Substitutions in a nanobody modelled against a DUF6673 family protein

The target, a DUF6673 family protein from Eubacteriales: MAIIKINEVEFEYNALDAAAVEKTETAMDKVIAEASEIKADKSLKLSQAIRAICGTVFECFNALFGEGTDKKVFGESCDMGKALDAFGQLTNQIKTANAGIEVESIVQKYMPNRQQRRAGKK

The starting binder, a nanobody of 116 residues: EVKLVESGGGLVQPGGSLRLSCAASGSDVYLYSMGWYRQTPGKQRDLVADIARKGIIIYGDSVKGRFTISRDNTKNTVYLQMNSLKPEDTAVYYCYGVDRDYDRYWGQGTQVTVSS

The two are predicted to dock like this:
């Protein structure tokens, strides 16, 4: 389990669980895709675009960590800079946790090969 | 303003199936995400499934592999096929949609009861 910490709120993330990893990747992809769509929508006033961008991030946190998580992280704030910064912190910490998973090293720990058995005898 | 109308709830035995649908109506309806939450008494609403307009799908952990969400953007309608139902799936299921301002709209809720 990795600990993800955003604005003094901590979350657990299991980078060894395929379902957890897939859900997290998909939720982050959704933010990126919807933010791009909002940016392209020239009919939105700035205040509408800010609320929509924040909303994509709020829904991402709620989808990953449970309904109400956005209130824990952001309070009543609807600030695009803070929301995007928190999303950036999330993506960086997920990337770091995933990069720390070395499948070969983990498999070797539980299923050592002949070279490891010989090295361990020496 | 968006109005969501749900249908398809009911009573079913364990192992059974139900299909929920939810149609959005109103002037200039454009929804980024549509999906379903569920709630048991005394608990927070839990995400069941969410489907983005471009097809990105997020499932809640307890339903993945058993439930399938889909949407028809021309009808502004979302569907939830629920298979291999368990007593733990008993809840009020709420459809939701998110408009261009990312304002959330909720349906009235439909009861799903999984019981022998």
């Amino acid at each position: 389990m990795a600990i993800i910490k955003i604005n003094e709120v901590e979350f657990e993330y299991n980078a060894l669980d395929a379902a957890a990893v897939e859900k997290t990747e998909t939720a982050m992809d959704k933010v990126i895709a919807e933010a791009s769509e909002i940016k392209a929508d020239k009919s939105l006033k700035l205040s509408q675009a800010i609320r929509a961008i924040c909303g994509t991030v709020f829904e991402c946190f709620n989808a990953l960590f449970g309904e109400g998580t956005d209130k824990k992280v952001f309070g009543e704030s609807c600030d695009m800079g803070k929301a995007l910064d928190a999303f950036g912190q999330l993506t960086n910490q997920i990337k770091t946790a995933n990069a720390g998973i070395e499948v070969e090293s983990i498999v070797q720990k539980y299923m050592p090969n002949r070279q490891q058995r010989r090295a361990g005898k020496k | 303003e968006v109005k969501l109308v749900e249908s398809g709830g009911g009573l079913v035995q364990p192992g059974g199936s139900l299909r929920l649908s939810c149609a959005a109506s109103g002037s200039d309806v454009y929804l980024y995400s549509m999906g379903w939450y569920r709630q048991t008494p005394g608990k927070q609403r839990d995400l069941v499934a969410d489907i983005a307009r471009k097809g990105i799908i997020i499932y809640g952990d307890s339903v993945k592999g058993r439930f399938t969400i889909s949407r028809d953007n021309t009808k502004n309608t979302v569907y939830l096929q629920m298979n291999s139902l368990k007593p733990e799936d008993t809840a009020v299921y709420y459809c939701y949609g998110v408009d261009r301002d990312y304002d959330r709209y909720w349906g009235q809720g439909t009861q799903v009861t999984v019981s022998s």

The site is mostly helical. On the target, Lys23 and Lys30 supply positive charge, while Glu34, Glu37, Asp41, Glu59 and Glu67 supply negative charge. Target Ile38 and Leu44 offer nonpolar surface, near a helix carrying Gln48, Arg51, Ala52, Gly55 and Thr56. The nanobody meets this face with its three binding loops, CDR1 to CDR3, and part of its framework.

Residues are numbered sequentially along each chain, without an antibody numbering scheme. All structures and changes in binding here come from computation, and none has been measured. Every substitution is in the binder, and each variant is built on and compared with the baseline, the best design so far.

1. For the p.Tyr102Gly variant, the predicted strength of binding persists. In CDR3, Tyr102 hydrogen-bonds to target Glu34 and packs against Glu34, Ala52, Gly55, Thr56 and Glu59. Glycine has no side chain and only grazes target Arg51 and Ala52. New packing by binder Asp50 and Ala52 may compensate, although binder Arg104 loses a salt bridge. With no gain, the starting design remains the baseline.

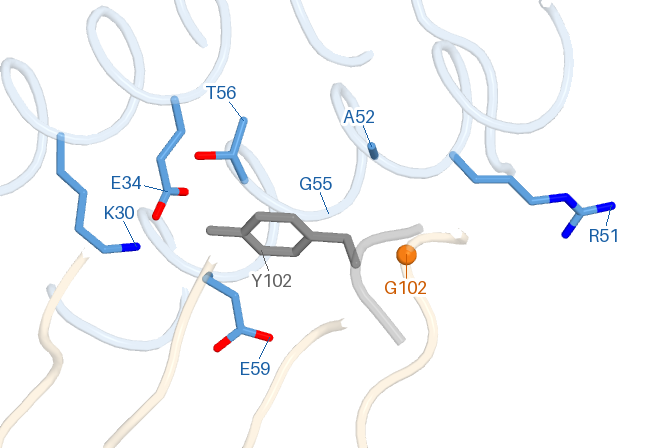
The p.Tyr102Gly substitution near target Glu34, Ala52 and Glu59, with the old side chain gray, the new one orange and target residues blue. The close-ups each come from a single predicted structure, whose polar contacts are dashed; only those that persist from model to model count as bonds in the text.

2. The p.Tyr102Lys variant is predicted to bind the target worse. Lysine retains much of the ring's packing, hydrogen-bonds to target Thr56 and forms salt bridges with target Glu34 and Glu59. However, binder Arg104 loses its own bridge to Glu59. The two positive side chains may compete for one partner, so a new salt bridge need not be a net gain.

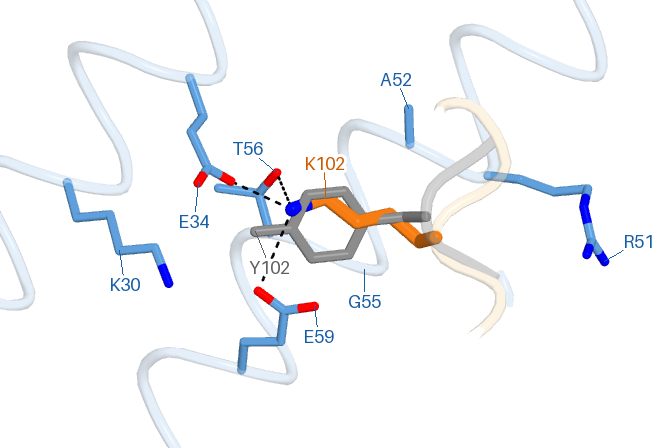
The p.Tyr102Lys substitution near target Glu34, Thr56 and Glu59.

3. With p.Arg100Asn, the binder is expected to bind more weakly than the baseline. Arg100 in CDR3 forms a salt bridge with target Asp41, hydrogen-bonds to Ser43 and packs against Leu44. The shorter, neutral asparagine makes no lasting contact, and several CDR1 contacts also disappear. New framework contacts apparently cannot make up for this, suggesting that arginine's reach and charge matter here.

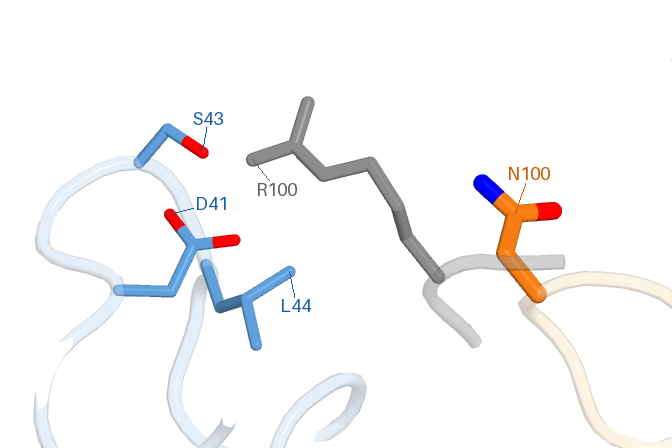
The p.Arg100Asn substitution near target Asp41, Ser43 and Leu44.

4. For the p.Ser33Gln variant, the computed strength of binding shrinks sharply. Ser33 in CDR1 hydrogen-bonds to target Lys30 and Glu34. Glutamine can also form hydrogen bonds, but it is longer and may fit this spot poorly. The model finds no reliable binding arrangement, so the new contacts are unknown.

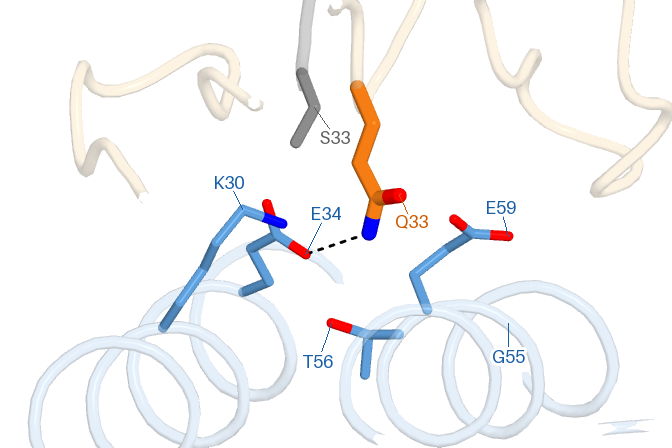
The p.Ser33Gln substitution near target Lys30, Glu34 and Glu59.

5. The p.Arg104Asn variant is predicted to bind the target far worse. Arg104 in CDR3 forms salt bridges with both Glu59 and Glu67 of the target. Asparagine lacks the charge for either, and the complex can no longer be modelled with confidence. This acidic pair plausibly needs a long, positive partner.

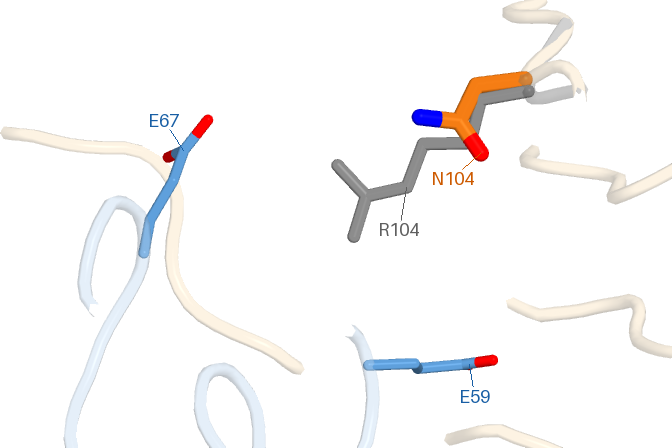
The p.Arg104Asn substitution near target Glu59 and Glu67.

6. With p.Asp50Glu, modelled binding is weaker than the baseline's. Asp50 in CDR2 forms a salt bridge with target Lys30. Glutamate keeps that bridge and adds packing, but its extra carbon leaves negative charge close to target Glu59. Repulsion may contribute, though it is not a full explanation, since Asp50 approaches the same residue in variant 1 without a predicted net loss.

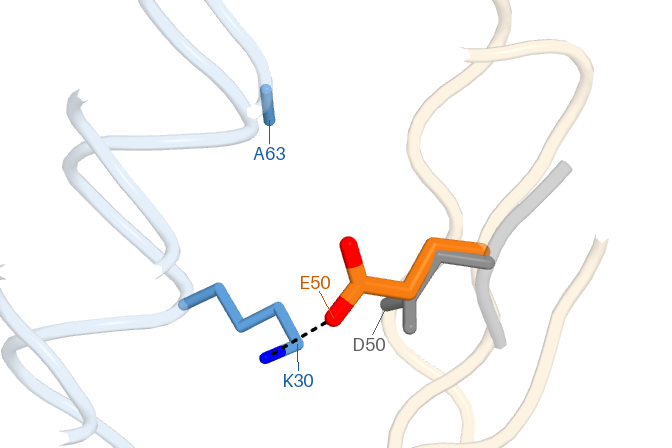
The p.Asp50Glu substitution near target Lys30 and Ala63.

7. For the p.Tyr102His variant, the predicted strength of binding shrinks. The smaller, more polar ring packs only against target Gly55 and Phe58, giving up tyrosine's hydrogen bond to Glu34 and most of its packing. Because glycine gives up more and is tolerated, lost contacts alone cannot explain this result. Placing a polar ring here without a hydrogen-bond partner may carry its own cost.

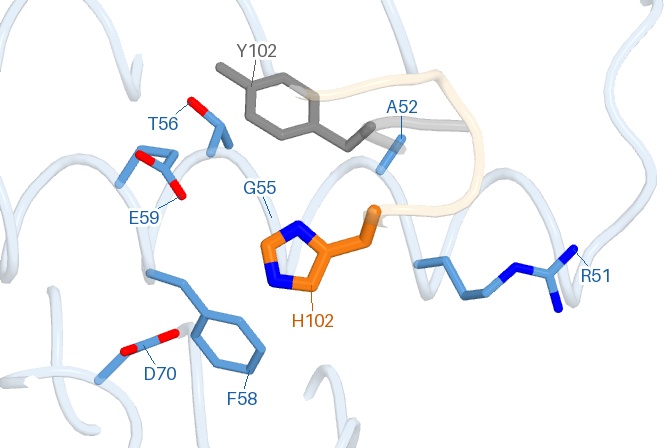
The p.Tyr102His substitution near target Gly55, Phe58 and Glu59.

8. The p.Asp101Tyr variant is predicted to bind the target better. Asp101 in CDR3 hydrogen-bonds to and packs against target Gln48, and forms a salt bridge with Arg51. Tyrosine gives up both polar links and packs against target Leu44 and Gln48. Covering nonpolar surface seems to be worth more here than pairing charges, which must shed water to meet. This variant becomes the baseline.

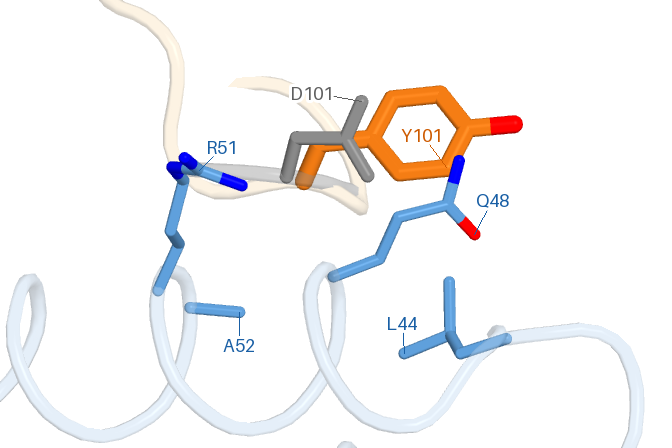
The p.Asp101Tyr substitution near target Leu44, Gln48 and Arg51.

9. With p.Ser33Leu + p.Arg104Tyr, the binder is expected to bind far more weakly than the baseline. No dependable model of the complex emerges. Leucine cannot make serine's hydrogen bonds to target Lys30 and Glu34, nor can tyrosine make arginine's salt bridges to Glu59 and Glu67. Both positions have already proved sensitive, and either substitution could be responsible.

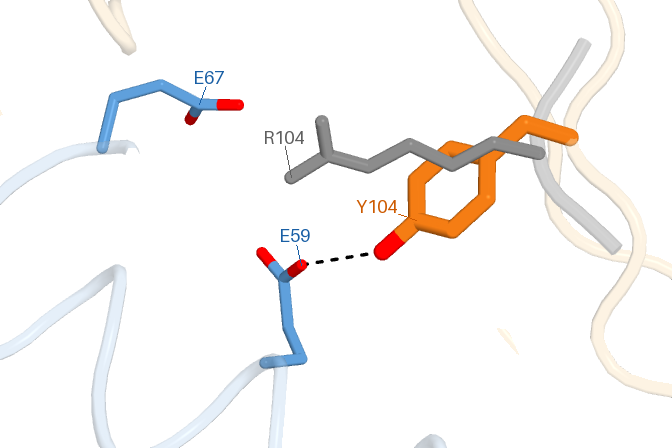
The p.Arg104Tyr substitution near target Glu59 and Glu67.

10. For the p.Ile57Asn + p.Tyr102Gln variant, the computed strength of binding shrinks greatly. Ile57 in CDR2 only brushes target Thr26, whereas Tyr102 lies across the surface around target Gly55. Both become polar amides, and the binder's placement becomes uncertain. Ile57 might support its own loop despite its slight contact, so the loss cannot be assigned to position 102 alone.

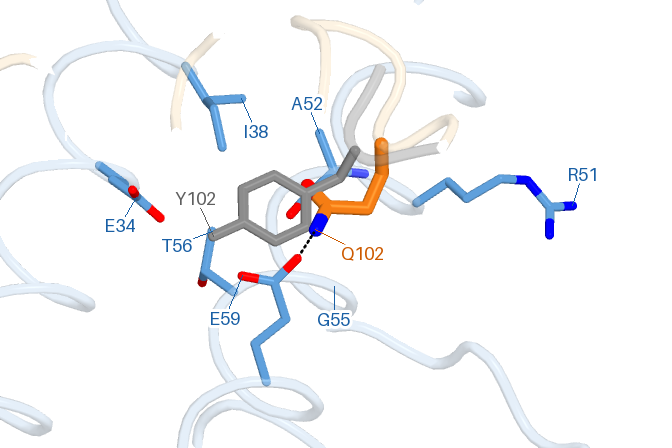
The p.Tyr102Gln substitution near target Glu34, Gly55 and Glu59.

11. The p.Ser33His variant is predicted to bind the target worse. Histidine keeps the hydrogen bond to target Lys30, packs against it and exchanges Glu34 for Glu59 as its second partner. Meanwhile, binder Ala52 loses its packing on Lys30, and binder Arg104 its bridge to target Glu67. Extra bulk at position 33 probably disturbs the surrounding fit, as suspected for glutamine.

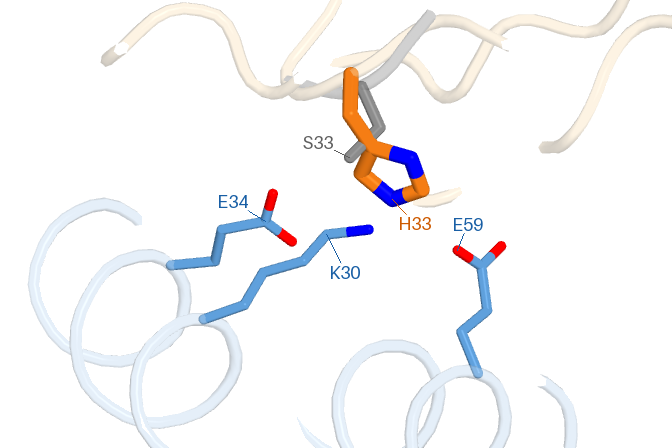
The p.Ser33His substitution near target Lys30, Glu34 and Glu59.

12. With p.Val98Leu + p.Arg104Lys, modelled binding is stronger than the baseline's. Val98 in CDR3 has no consistent target contact, but the longer leucine packs against target Glu59. Lysine preserves both of arginine's salt bridges and also packs against Glu59. Framework Tyr37 gains contacts with target Asn62, Ala63 and Glu67, while binder Ser33 loses its bond to target Glu34. Neither substitution can be credited alone, and both enter the new baseline.

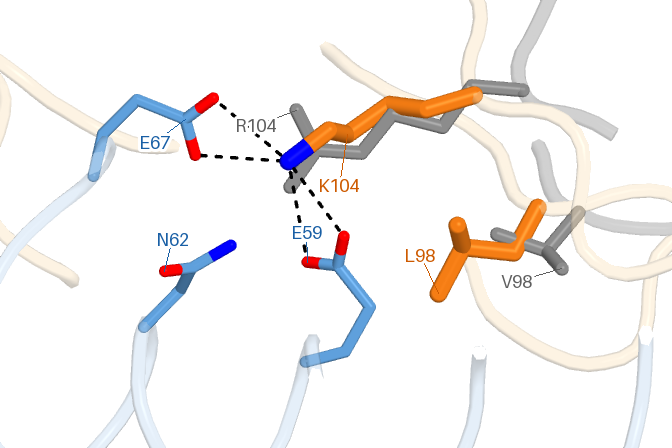
The p.Val98Leu + p.Arg104Lys substitutions near target Glu59, Asn62 and Glu67.

13. For the p.Tyr32Arg + p.Tyr102Gly variant, the predicted strength of binding persists. Tyr32 in CDR1 packs against target Glu34, Glu37 and Ile38. Arginine keeps the Ile38 contact and forms a salt bridge with Glu37, while glycine again gives up the ring's extensive packing at position 102. An even result could mean two neutral changes or two that cancel. The baseline stays as it is.

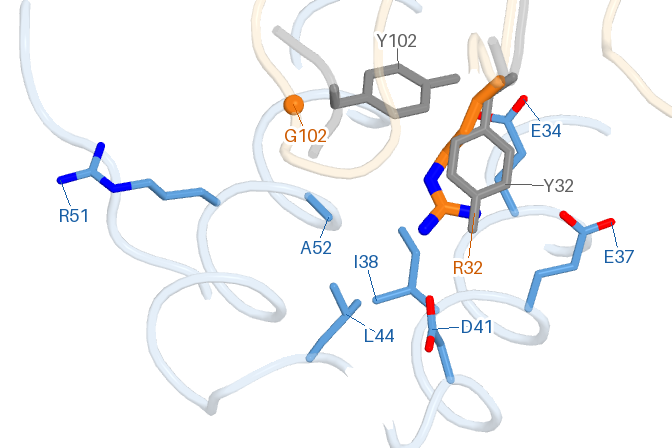
The p.Tyr32Arg + p.Tyr102Gly substitutions near target Glu34, Glu37, Ile38 and Ala52.

14. The p.Ile56Val variant is predicted to bind the target worse. Ile56 in CDR2 packs against target Lys30, whose side chain is hydrocarbon up to its charged tip. Valine, one carbon smaller, loses this contact and merely skims target Thr26. Framework Tyr37 and Gln44 also lose hydrogen bonds to the target backbone, suggesting that a small deletion can shift the whole binder.

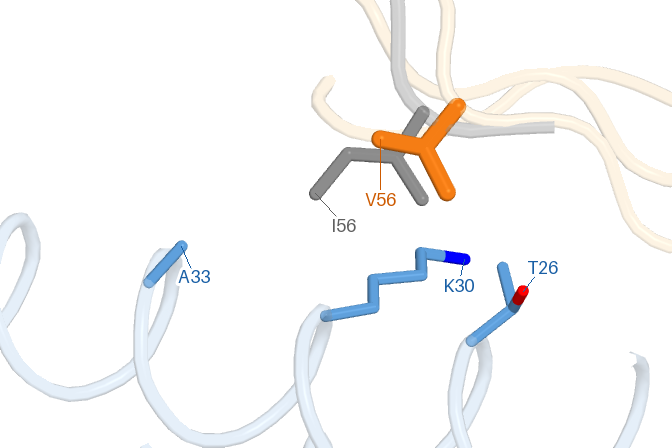
The p.Ile56Val substitution near target Thr26, Lys30 and Ala33.

15. With p.Tyr32Leu, the binder is expected to bind about as strongly as the baseline. Leucine holds none of tyrosine's contacts with target Glu34, Glu37 and Ile38. Binder Lys54 begins packing against Glu37, but binder Arg100 loses its bridge to target Asp41. The contacts do not readily explain the even result, though the ring at position 32 appears dispensable. Leucine is not carried forward.

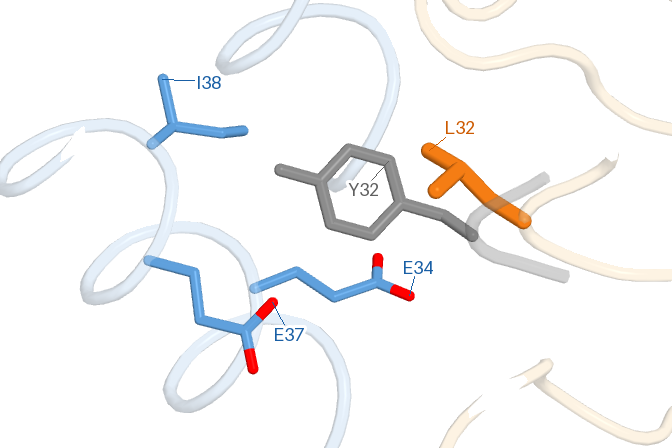
The p.Tyr32Leu substitution near target Glu34, Glu37 and Ile38.

16. For the p.Ala52Val + p.Tyr102Ile variant, the computed strength of binding shrinks steeply. Binder Ala52 in CDR2 lightly touches target Lys30 and Glu34, and Tyr102 also meets Glu34. Both replacements branch close to the backbone and might crowd this region, and isoleucine cannot supply tyrosine's hydrogen bond. Without a trustworthy modelled complex, neither the cause nor each substitution's share is clear.

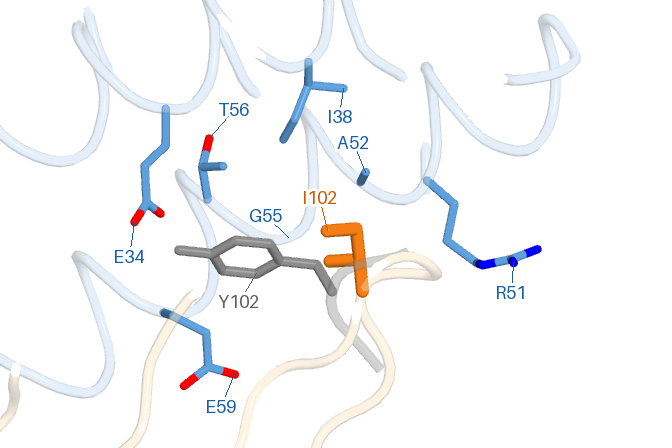
The p.Tyr102Ile substitution near target Glu34, Gly55 and Glu59, with the variant superimposed on the earlier design's position.

17. The p.Tyr32Arg variant is predicted to bind the target better. Arginine gives up tyrosine's packing on target Glu34 and Glu37, keeps Ile38 and now forms a salt bridge with Asp41. Its long stem and positive tip suit a nonpolar spot bordered by acids. Binder Lys54, Ile58 and Asp61 also gain packing. Comparison with variant 13 suggests that glycine at position 102 cancels this benefit. This variant becomes the baseline.

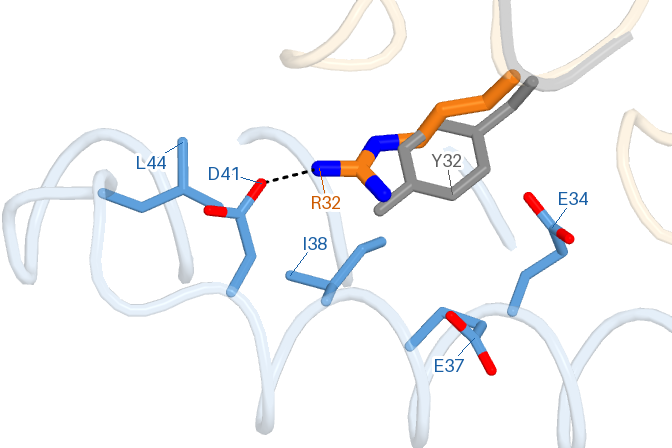
The p.Tyr32Arg substitution near target Glu37, Ile38 and Asp41.

18. With p.Ser33Leu + p.Tyr101Gln, modelled binding is weaker than the baseline's. Leucine replaces serine's hydrogen bond to target Lys30 with packing. Glutamine still touches target Leu44 and Gln48, but loses the contact that Tyr101 makes with Arg51 in this baseline. Framework Tyr37 and Gln44 lose hydrogen bonds to the target backbone too. Added bulk at position 33, the missing ring at 101, or both could be the cause.

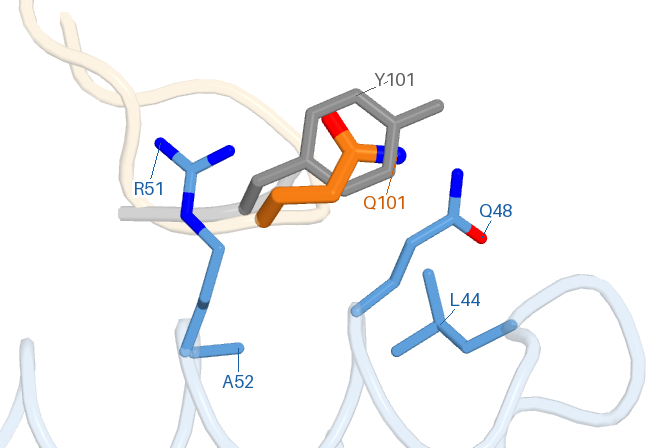
The p.Tyr101Gln substitution near target Leu44, Gln48 and Arg51.

19. For the p.Arg32His + p.Tyr102Trp variant, the predicted strength of binding shrinks. Histidine, shorter and usually neutral, loses arginine's contacts with target Ile38 and Asp41. Tryptophan retains most of tyrosine's packing but lacks the hydrogen bond to target Glu34 and the contact with Glu59. Binder Arg100 also leaves target Leu44. These losses come together, so tryptophan's own effect is unknown.

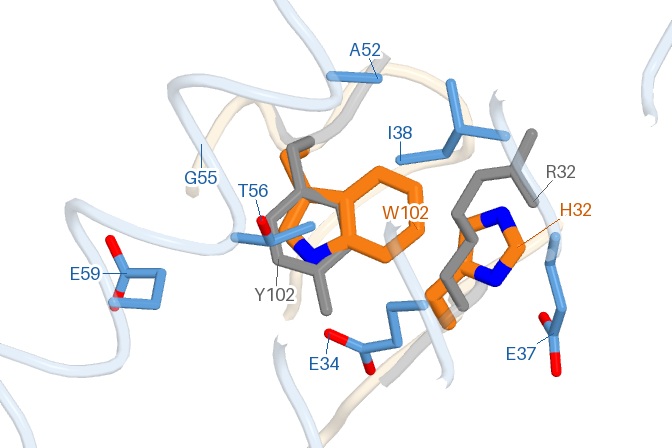
The p.Arg32His + p.Tyr102Trp substitutions near target Glu34, Ile38 and Glu59.

The best design overall is variant 17, which carries p.Tyr32Arg + p.Val98Leu + p.Asp101Tyr + p.Arg104Lys. Its interface is modelled with confidence, and it is predicted to bind far better than the starting nanobody.

Its sequence: EVKLVESGGGLVQPGGSLRLSCAASGSDVYLRSMGWYRQTPGKQRDLVADIARKGIIIYGDSVKGRFTISRDNTKNTVYLQMNSLKPEDTAVYYCYGLDRYYDKYWGQGTQVTVSS

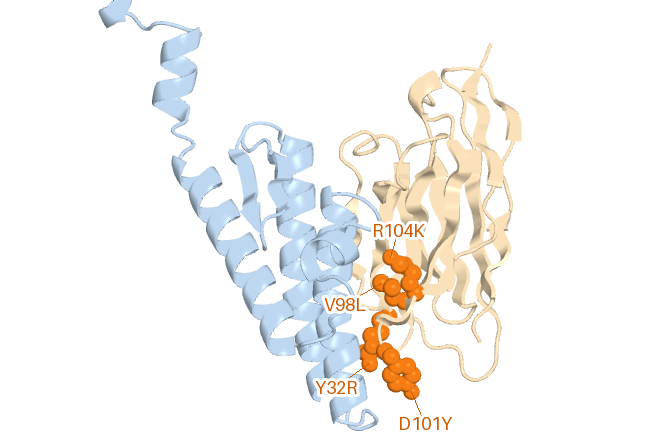
The whole final complex, with the target pale blue, the binder pale orange and side chains that differ from the start shown as orange spheres.

For this target, the predictions favor long, positive side chains facing two acidic areas. Binder Arg32 and Arg100 reach target Asp41 while packing against Ile38 and Leu44, respectively. Binder Lys104 spans target Glu59 and Glu67, and is favored together with Leu98. In between, the predictions favor tyrosine at binder position 101, covering target Leu44, Gln48 and Arg51, and tyrosine at 102, lying over target Gly55 and bonding to Glu34.

Around target Lys30, they favor the binder's original close fit: a small Ser33, a short acidic Asp50 and a nonpolar Ile56. The framework completes the interface, with binder Tyr37, Gln44 and Arg45 hydrogen-bonding to the target backbone between Asn62 and Glu67, and binder Asp61 and Lys64 pairing with target Lys23 and Glu22.

The predictions argue against enlarging binder position 33, lengthening 50, shortening 56 or removing the positive charge at 100 or 104. At position 102, lysine and histidine are best avoided, and glycine is tolerated but appears to forfeit the gain from Arg32.